# Mutating a nanobody against a Thermus scotoductus NAD(P)-binding domain

The surface that this nanobody covered in the models was a stretch of largely hydrophobic β-strands, bordered by helices and loops carrying aromatic, polar and charged side chains. It belonged to an NAD(P)-binding domain-containing protein from Thermus scotoductus.

The target sequence, possibly a single domain of that protein: MLGLIGLGRMGLSMAKRWRARSLPVVGYDPDLEAQARARKEGIRVASSLADLAGQLTSPKTFWLMVPAGAVDSVLEGLAPYLSPEDLVVDGGNSFYRESQRRGEALAQKGVGFVDVGVSGFPG

The starting nanobody (VHH), of 114 residues: QVQLVESGGGLVQAEGSLRLSCLVSGDTDGVIVAGWYRQAPGKQREFVARIQNNGLKYYADSVRGRFTISKDNSKKTLYLQMGSLQPEDTAVYYCRLGGLSRYWGQGTQVTVSS

The two are predicted to dock like this:
């Protein structure tokens, strides 16, 4: 079970692709209209970050599809739910220097941070 | 159908060195991180080292400066070079892949004698 945070155009498209590959996903977005659109497309959507974390199997994987400027805010909201061996993946357009900072901060808690960029190959 | 096979463990004296290998086979689509964990008798499994697809490496404080993680993509092999080994490093060492799915190896025993 993967957690997907960010249900905008790219996030929703990714969730649909994962569903088509039979990869279990639960989505979350603070925007209620984004939640409604995702549910209409058949995507399982959590009501909060706490609810999202409660639906994932440990160690947890959180995949972020949010704008680069929102990543720190999302990490702050996730902090209470992160445990050692959890993985946070930034699928957005973060700068390398910011990714290094976030990776070091999370490593102190035993949490992995991985920046995969936008190399969302079409495929 | 991903398989992970660790090798290179064994008995070594304190201050000695070992190199662990993890041969990866199968379809690794969706793998974005690889790493090593260890479990000593009666203890919880703990993080040792991690390498990401972009080349960034992270280490547990207890091994920083003594262990080096690396990979060889052409051989599909993950490595852990362990130097300055101490009895506290005695454990079963596991390799792990993470991403869309996660995979564990069967483990290899490392025993450091005093």

Every structure and every effect on binding described here was a computed estimate, plausible perhaps, but never measured. Residues are numbered sequentially along each chain, not by an antibody convention. Each trial made one mutation in the best binder so far, the incumbent, and was judged against it.

## Trial 1: N53→I

With N53→I in CDR2, binding was predicted to improve. The starting design could not be placed reliably on the target, whereas the mutant settled with I53 just grazing target V114 and V116. A hydrocarbon side chain plausibly suited these valines better than a polar amide, although such light contact was only a partial explanation. The mutation was carried forward.

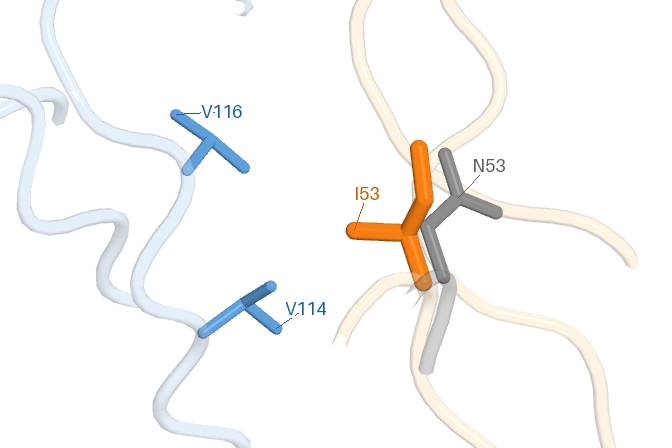
Binder N53→I beside target V114 and V116, with the old side chain in gray, the new one in orange and target residues in blue. These views use one predicted model apiece and draw its polar contacts as dashes; the text follows the consensus of the predictions, so the two can differ.

## Trial 2: N54→D

The neighbouring mutation, N54→D, was flagged as giving tighter predicted binding than the incumbent. Asparagine had only brushed target D115, while aspartate formed a hydrogen bond to its backbone. Pairing two acidic residues can look unpromising, but a backbone offers hydrogen-bonding partners whatever its side chain, and this bond probably accounted for the gain. D54 was kept.

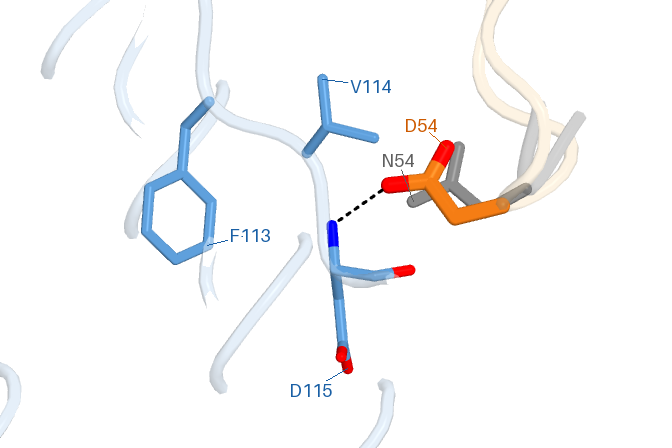
Binder N54→D with target F113, V114 and D115.

## Trial 3: I32→T

In this binder, I32→T in CDR1 greatly reduced predicted binding. Isoleucine had rested against target L87, V89, V114, V116 and F121, and with threonine no dependable complex emerged. Threonine retained the β-branch but would have brought a hydroxyl into a nonpolar patch, where the cost of shedding water was probably not repaid. The incumbent stood.

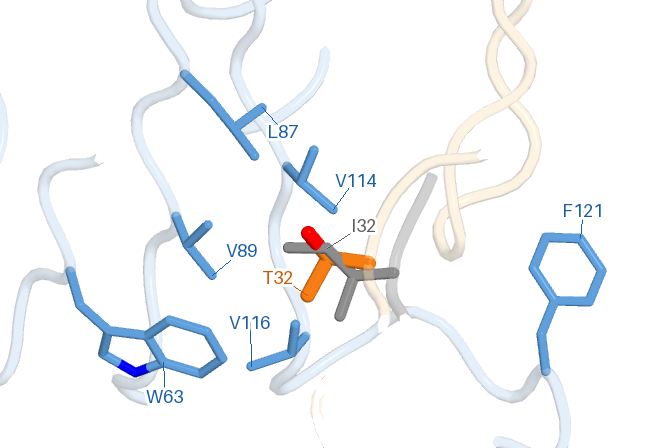
Binder I32→T with target W63, L87, V89, V114, V116 and F121.

## Trial 4: G99→K

When G99→K was applied to CDR3, modelled binding went down sharply. The glycine had lain just within reach of target L2, T61 and L87, while the lysine variant had no reliable placement. There may have been too little room for a long, charged side chain, or the loop may have needed glycine's flexibility. Glycine stayed.

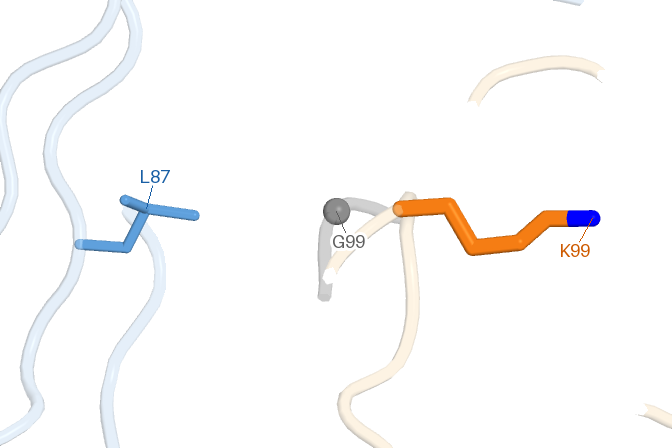
Binder G99→K beside target L87.

## Trial 5: I53→L

Binding was expected to be compromised by I53→L. In the incumbent, I53 lay against target V116 and F121, whereas leucine met F121 and P122. Binder F47 gained contact with target E85, but binder I32 lost target V114 and V116, and binder D54 lost its backbone hydrogen bond. Moving the side-chain branch outward apparently shifted the binder away from useful contacts, and the mutation was dropped.

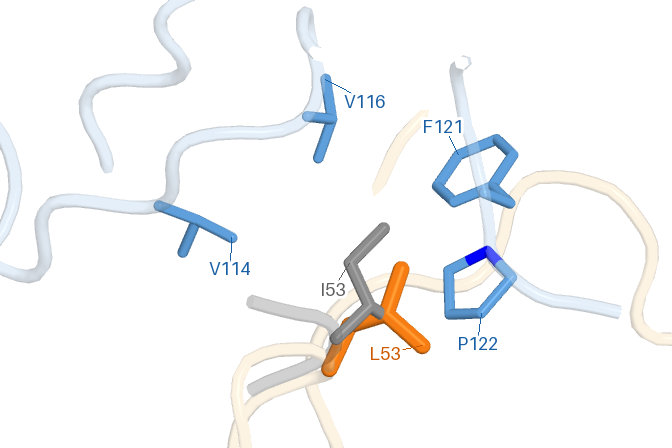
Binder I53→L with target V114, V116, F121 and P122.

## Trial 6: L56→F

L56→F in CDR2 came out as probably tighter than the incumbent in the prediction. Leucine had contacted target Y96, and phenylalanine extended that packing to S99 and Q100 on the same helix. The broad ring presumably covered the helix surface better, outweighing the loss of contact between binder I53 and target F121. F56 joined the incumbent.

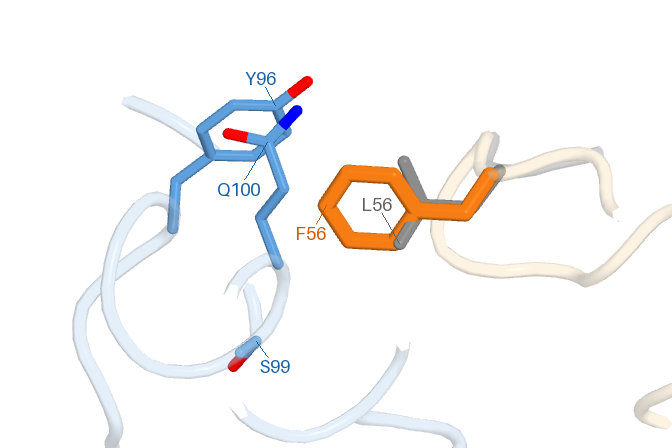
Binder L56→F with target Y96, S99 and Q100.

## Trial 7: R50→K

In this background, R50→K in CDR2 severely weakened computed binding. Arginine had only skimmed target V111 and G112, yet the lysine variant could not be positioned with confidence. Those faint contacts did not explain so large a loss, but positive charge alone was evidently insufficient. R50 was retained.

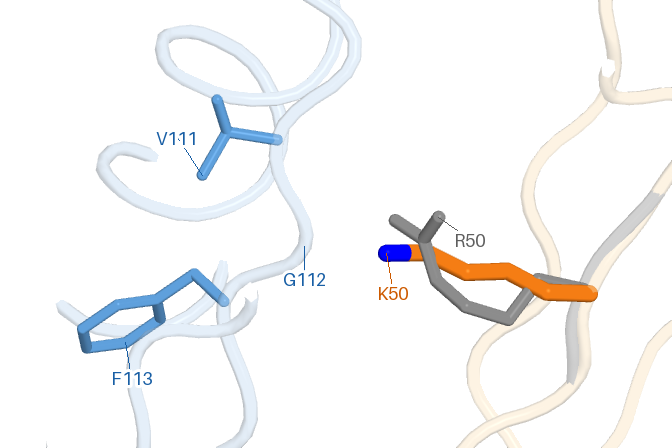
Binder R50→K, laid onto the earlier design's pose, with target V111, G112 and F113.

## Trial 8: I32→V

Once I32→V was applied, predicted binding went up. Isoleucine had touched target W63, L87, V89, V114 and V116. Valine kept only V114 and V116, and binder Y58 also lost target E104, so the contacts alone did not account for the gain. Perhaps the smaller side chain fitted more easily while remaining nonpolar, unlike the similarly shaped threonine. V32 was carried forward.

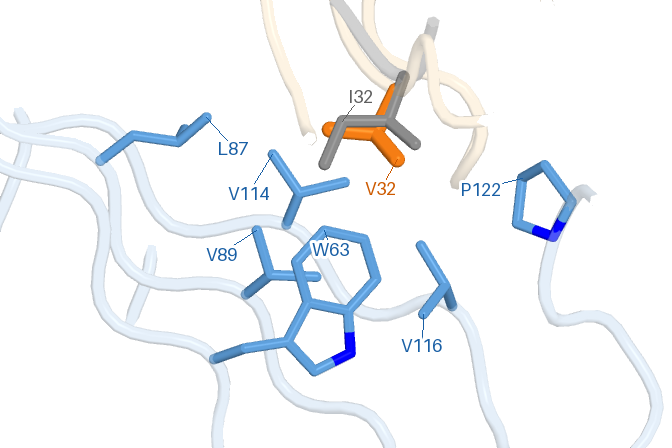
Binder I32→V with target W63, L87, V89, V114, V116 and P122.

## Trial 9: S101→P

With S101→P in CDR3, binding was predicted to be badly compromised. Serine had made glancing contact with target L23, and proline had no consistent partner. That small loss seemed insufficient as a cause. Proline restricts the backbone and removes its amide hydrogen, so it may have strained the loop. Serine remained.

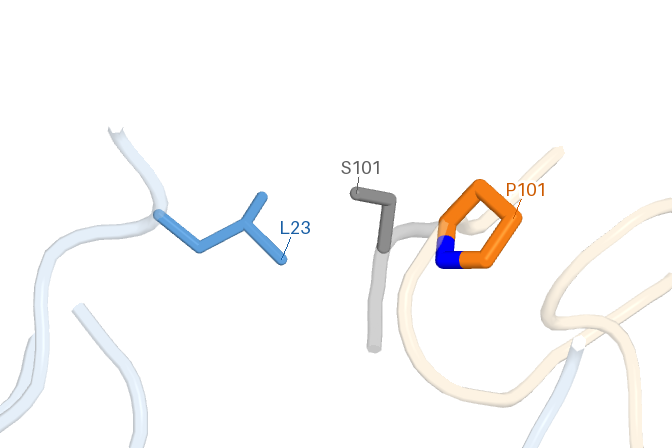
Binder S101→P beside target L23.

## Trial 10: R50→K

R50→K, now made in the incumbent carrying V32, was flagged as much looser in predicted binding. Arginine had lightly touched target A107, V111, G112 and F113, while lysine grazed only G112. Binder F56 also lost target S99, and binder Y58 lost target G103. Arginine's flat guanidinium group may therefore have helped hold these aromatic residues against the helix. The mutation was discarded.

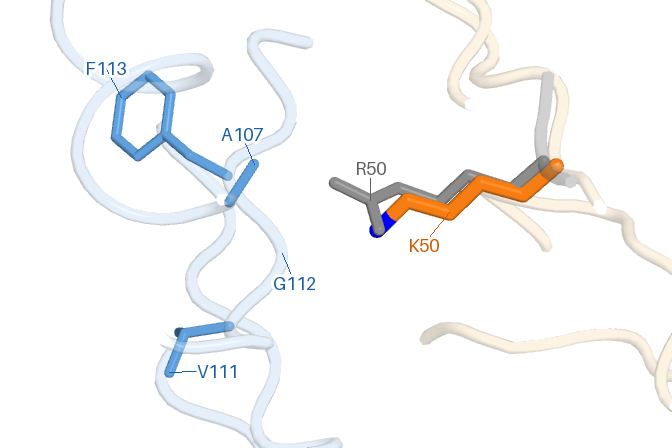
Binder R50→K with target A107, V111, G112 and F113.

## Trial 11: I53→F

In this binder, I53→F reduced modelled binding. Isoleucine had sat firmly against target V116, but the larger ring made only marginal contact with V114 and V116. New packing between binder V33 and target L87 did not compensate. Together with the leucine result, this suggested that the site favored isoleucine's β-branched shape as well as its hydrophobicity. I53 stayed.

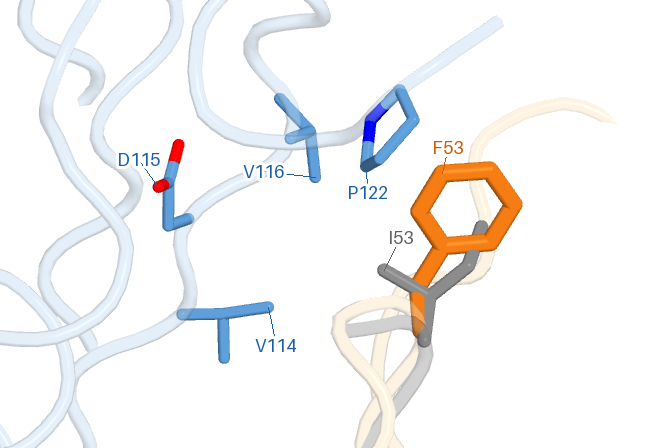
Binder I53→F with target V114, D115, V116 and P122.

## Trial 12: F56→I

When F56→I was introduced, expected binding fell steeply. The ring's packing against target Y96, S99 and Q100 gave way to no persistent contact, and binder D54 lost its packing against target V114. Since even leucine had reached target Y96, a side chain branched close to the backbone seemed poorly shaped to meet this helix. F56 was retained.

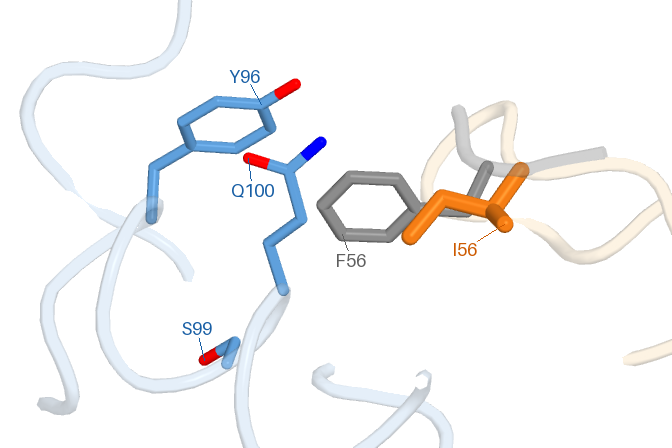
Binder F56→I with target Y96, S99 and Q100.

## Trial 13: R50→Q

Making R50→Q was predicted to impair binding heavily. Where arginine had brushed target A107, V111, G112 and F113, glutamine left the binder without a trustworthy placement. Neither a neutral amide nor lysine's amine had replaced arginine, which pointed to a role for the guanidinium group, although the light contacts could not establish one. The incumbent was unchanged.

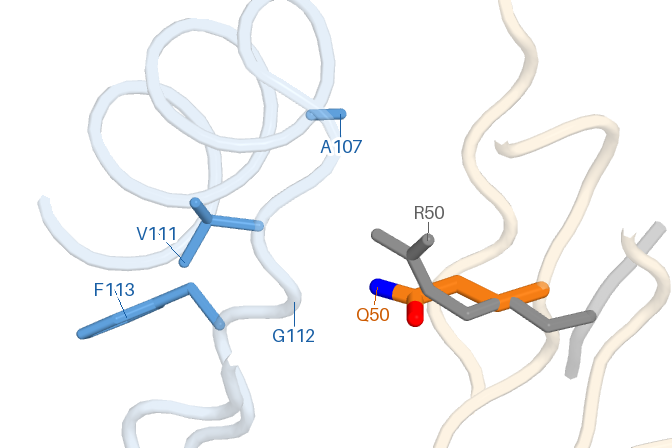
Binder R50→Q with target A107, V111, G112 and F113.

## Trial 14: L100→W

L100→W in CDR3 was about indistinguishable from the incumbent in predicted binding. Leucine had nestled against target W18, L23 and W63, and tryptophan added R17 and R21. Salt bridges also appeared from binder D27 to target R21 and from binder D29 to target R17. Exposed salt bridges often contribute little, and accommodating the bulky ring may have offset any benefit. L100 was kept.

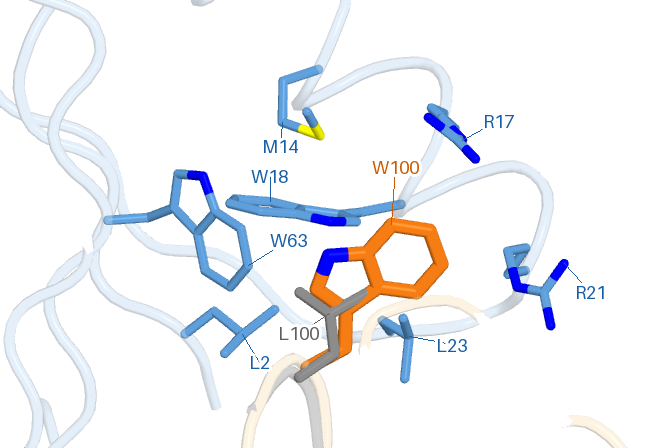
Binder L100→W with target residues including R17, W18, R21, L23 and W63.

## Trial 15: D29→I

In this binder, D29→I in CDR1 cut predicted binding drastically. Both side chains made only slight contact with target R21, so the contacts offered no clear cause. Aspartate may have provided a longer-range attraction to that arginine, or supported the loop's shape in a way isoleucine could not. The mutation was not adopted.

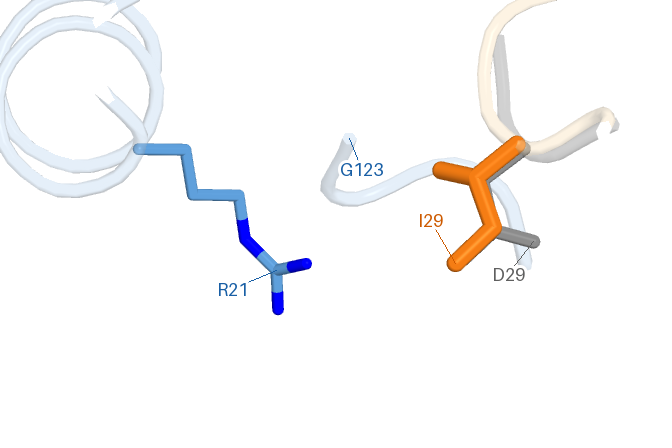
Binder D29→I with target R21 and G123.

## Trial 16: R102→K

When R102→K was applied to CDR3, computed binding dropped sharply. Arginine had lain against target P59 and formed hydrogen bonds to T61 and the backbones of K60 and E85. Lysine kept the packing and the T61 bond, but its only backbone bond was to target P59. Binder L100 gained contact with target L2. A single amine probably could not bridge two target loops as the guanidinium had, and R102 stayed.

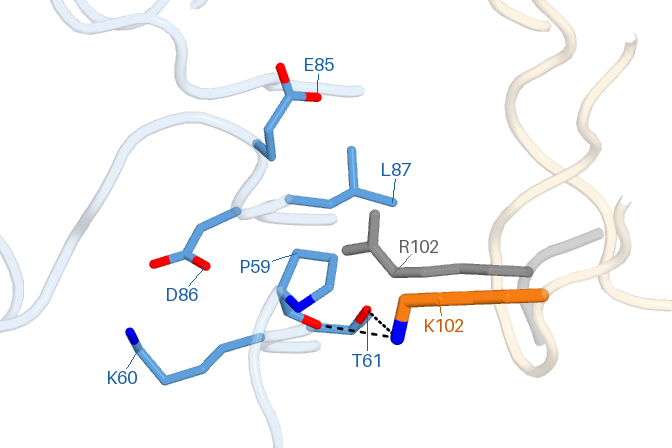
Binder R102→K with target P59, K60, T61, E85, D86 and L87.

## The design carrying I32→V, N53→I, N54→D and L56→F

The best design overall was the incumbent established in trial 8. It was predicted to bind far better than the start, with a confidently modelled interface.

Its sequence: QVQLVESGGGLVQAEGSLRLSCLVSGDTDGVVVAGWYRQAPGKQREFVARIQIDGFKYYADSVRGRFTISKDNSKKTLYLQMGSLQPEDTAVYYCRLGGLSRYWGQGTQVTVSS

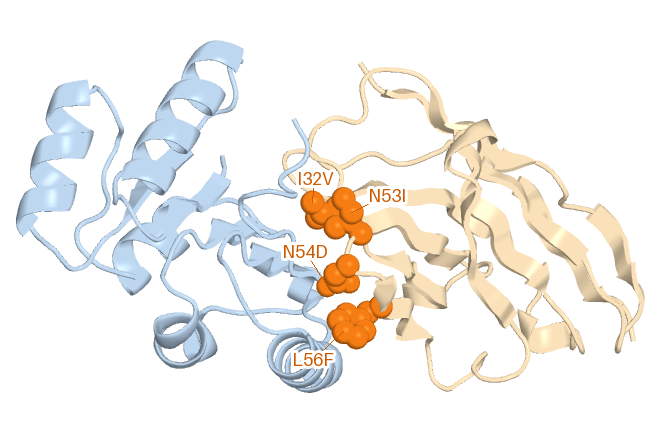
The whole final complex, with the target in pale blue, the binder in pale orange and side chains that differ from the start as orange spheres.

## What the predictions favored for this target

Against target V114 and V116, the predictions favored compact, nonpolar, β-branched side chains: valine at binder position 32 and isoleucine at 53. Nearby, binder D54 and Q52 formed hydrogen bonds to the target backbone at D115 and F113, respectively. The target helix bearing Y96 was best served by an aromatic ring at binder position 56, with binder Y58 lying farther along against target G103 and A107.

In CDR3, either leucine or tryptophan at binder position 100 covered target W18, L23 and W63, while binder R102 linked the target loops at K60 and E85. Framework Y37 of the binder also formed a hydrogen bond to target E85. Binder Y37, Q52 and Y58 were never mutated, so their roles rested on modelled contacts alone.

In the binder, the predictions disfavored threonine at 32, leucine or phenylalanine at 53, isoleucine at 56 and lysine at 102. They also favored leaving D29, R50, G99 and S101 in place: these residues scarcely met the target, yet every replacement tried was very costly. Overall, side-chain shape and hydrogen bonds to the target backbone appeared to matter more than added bulk or extra contacts.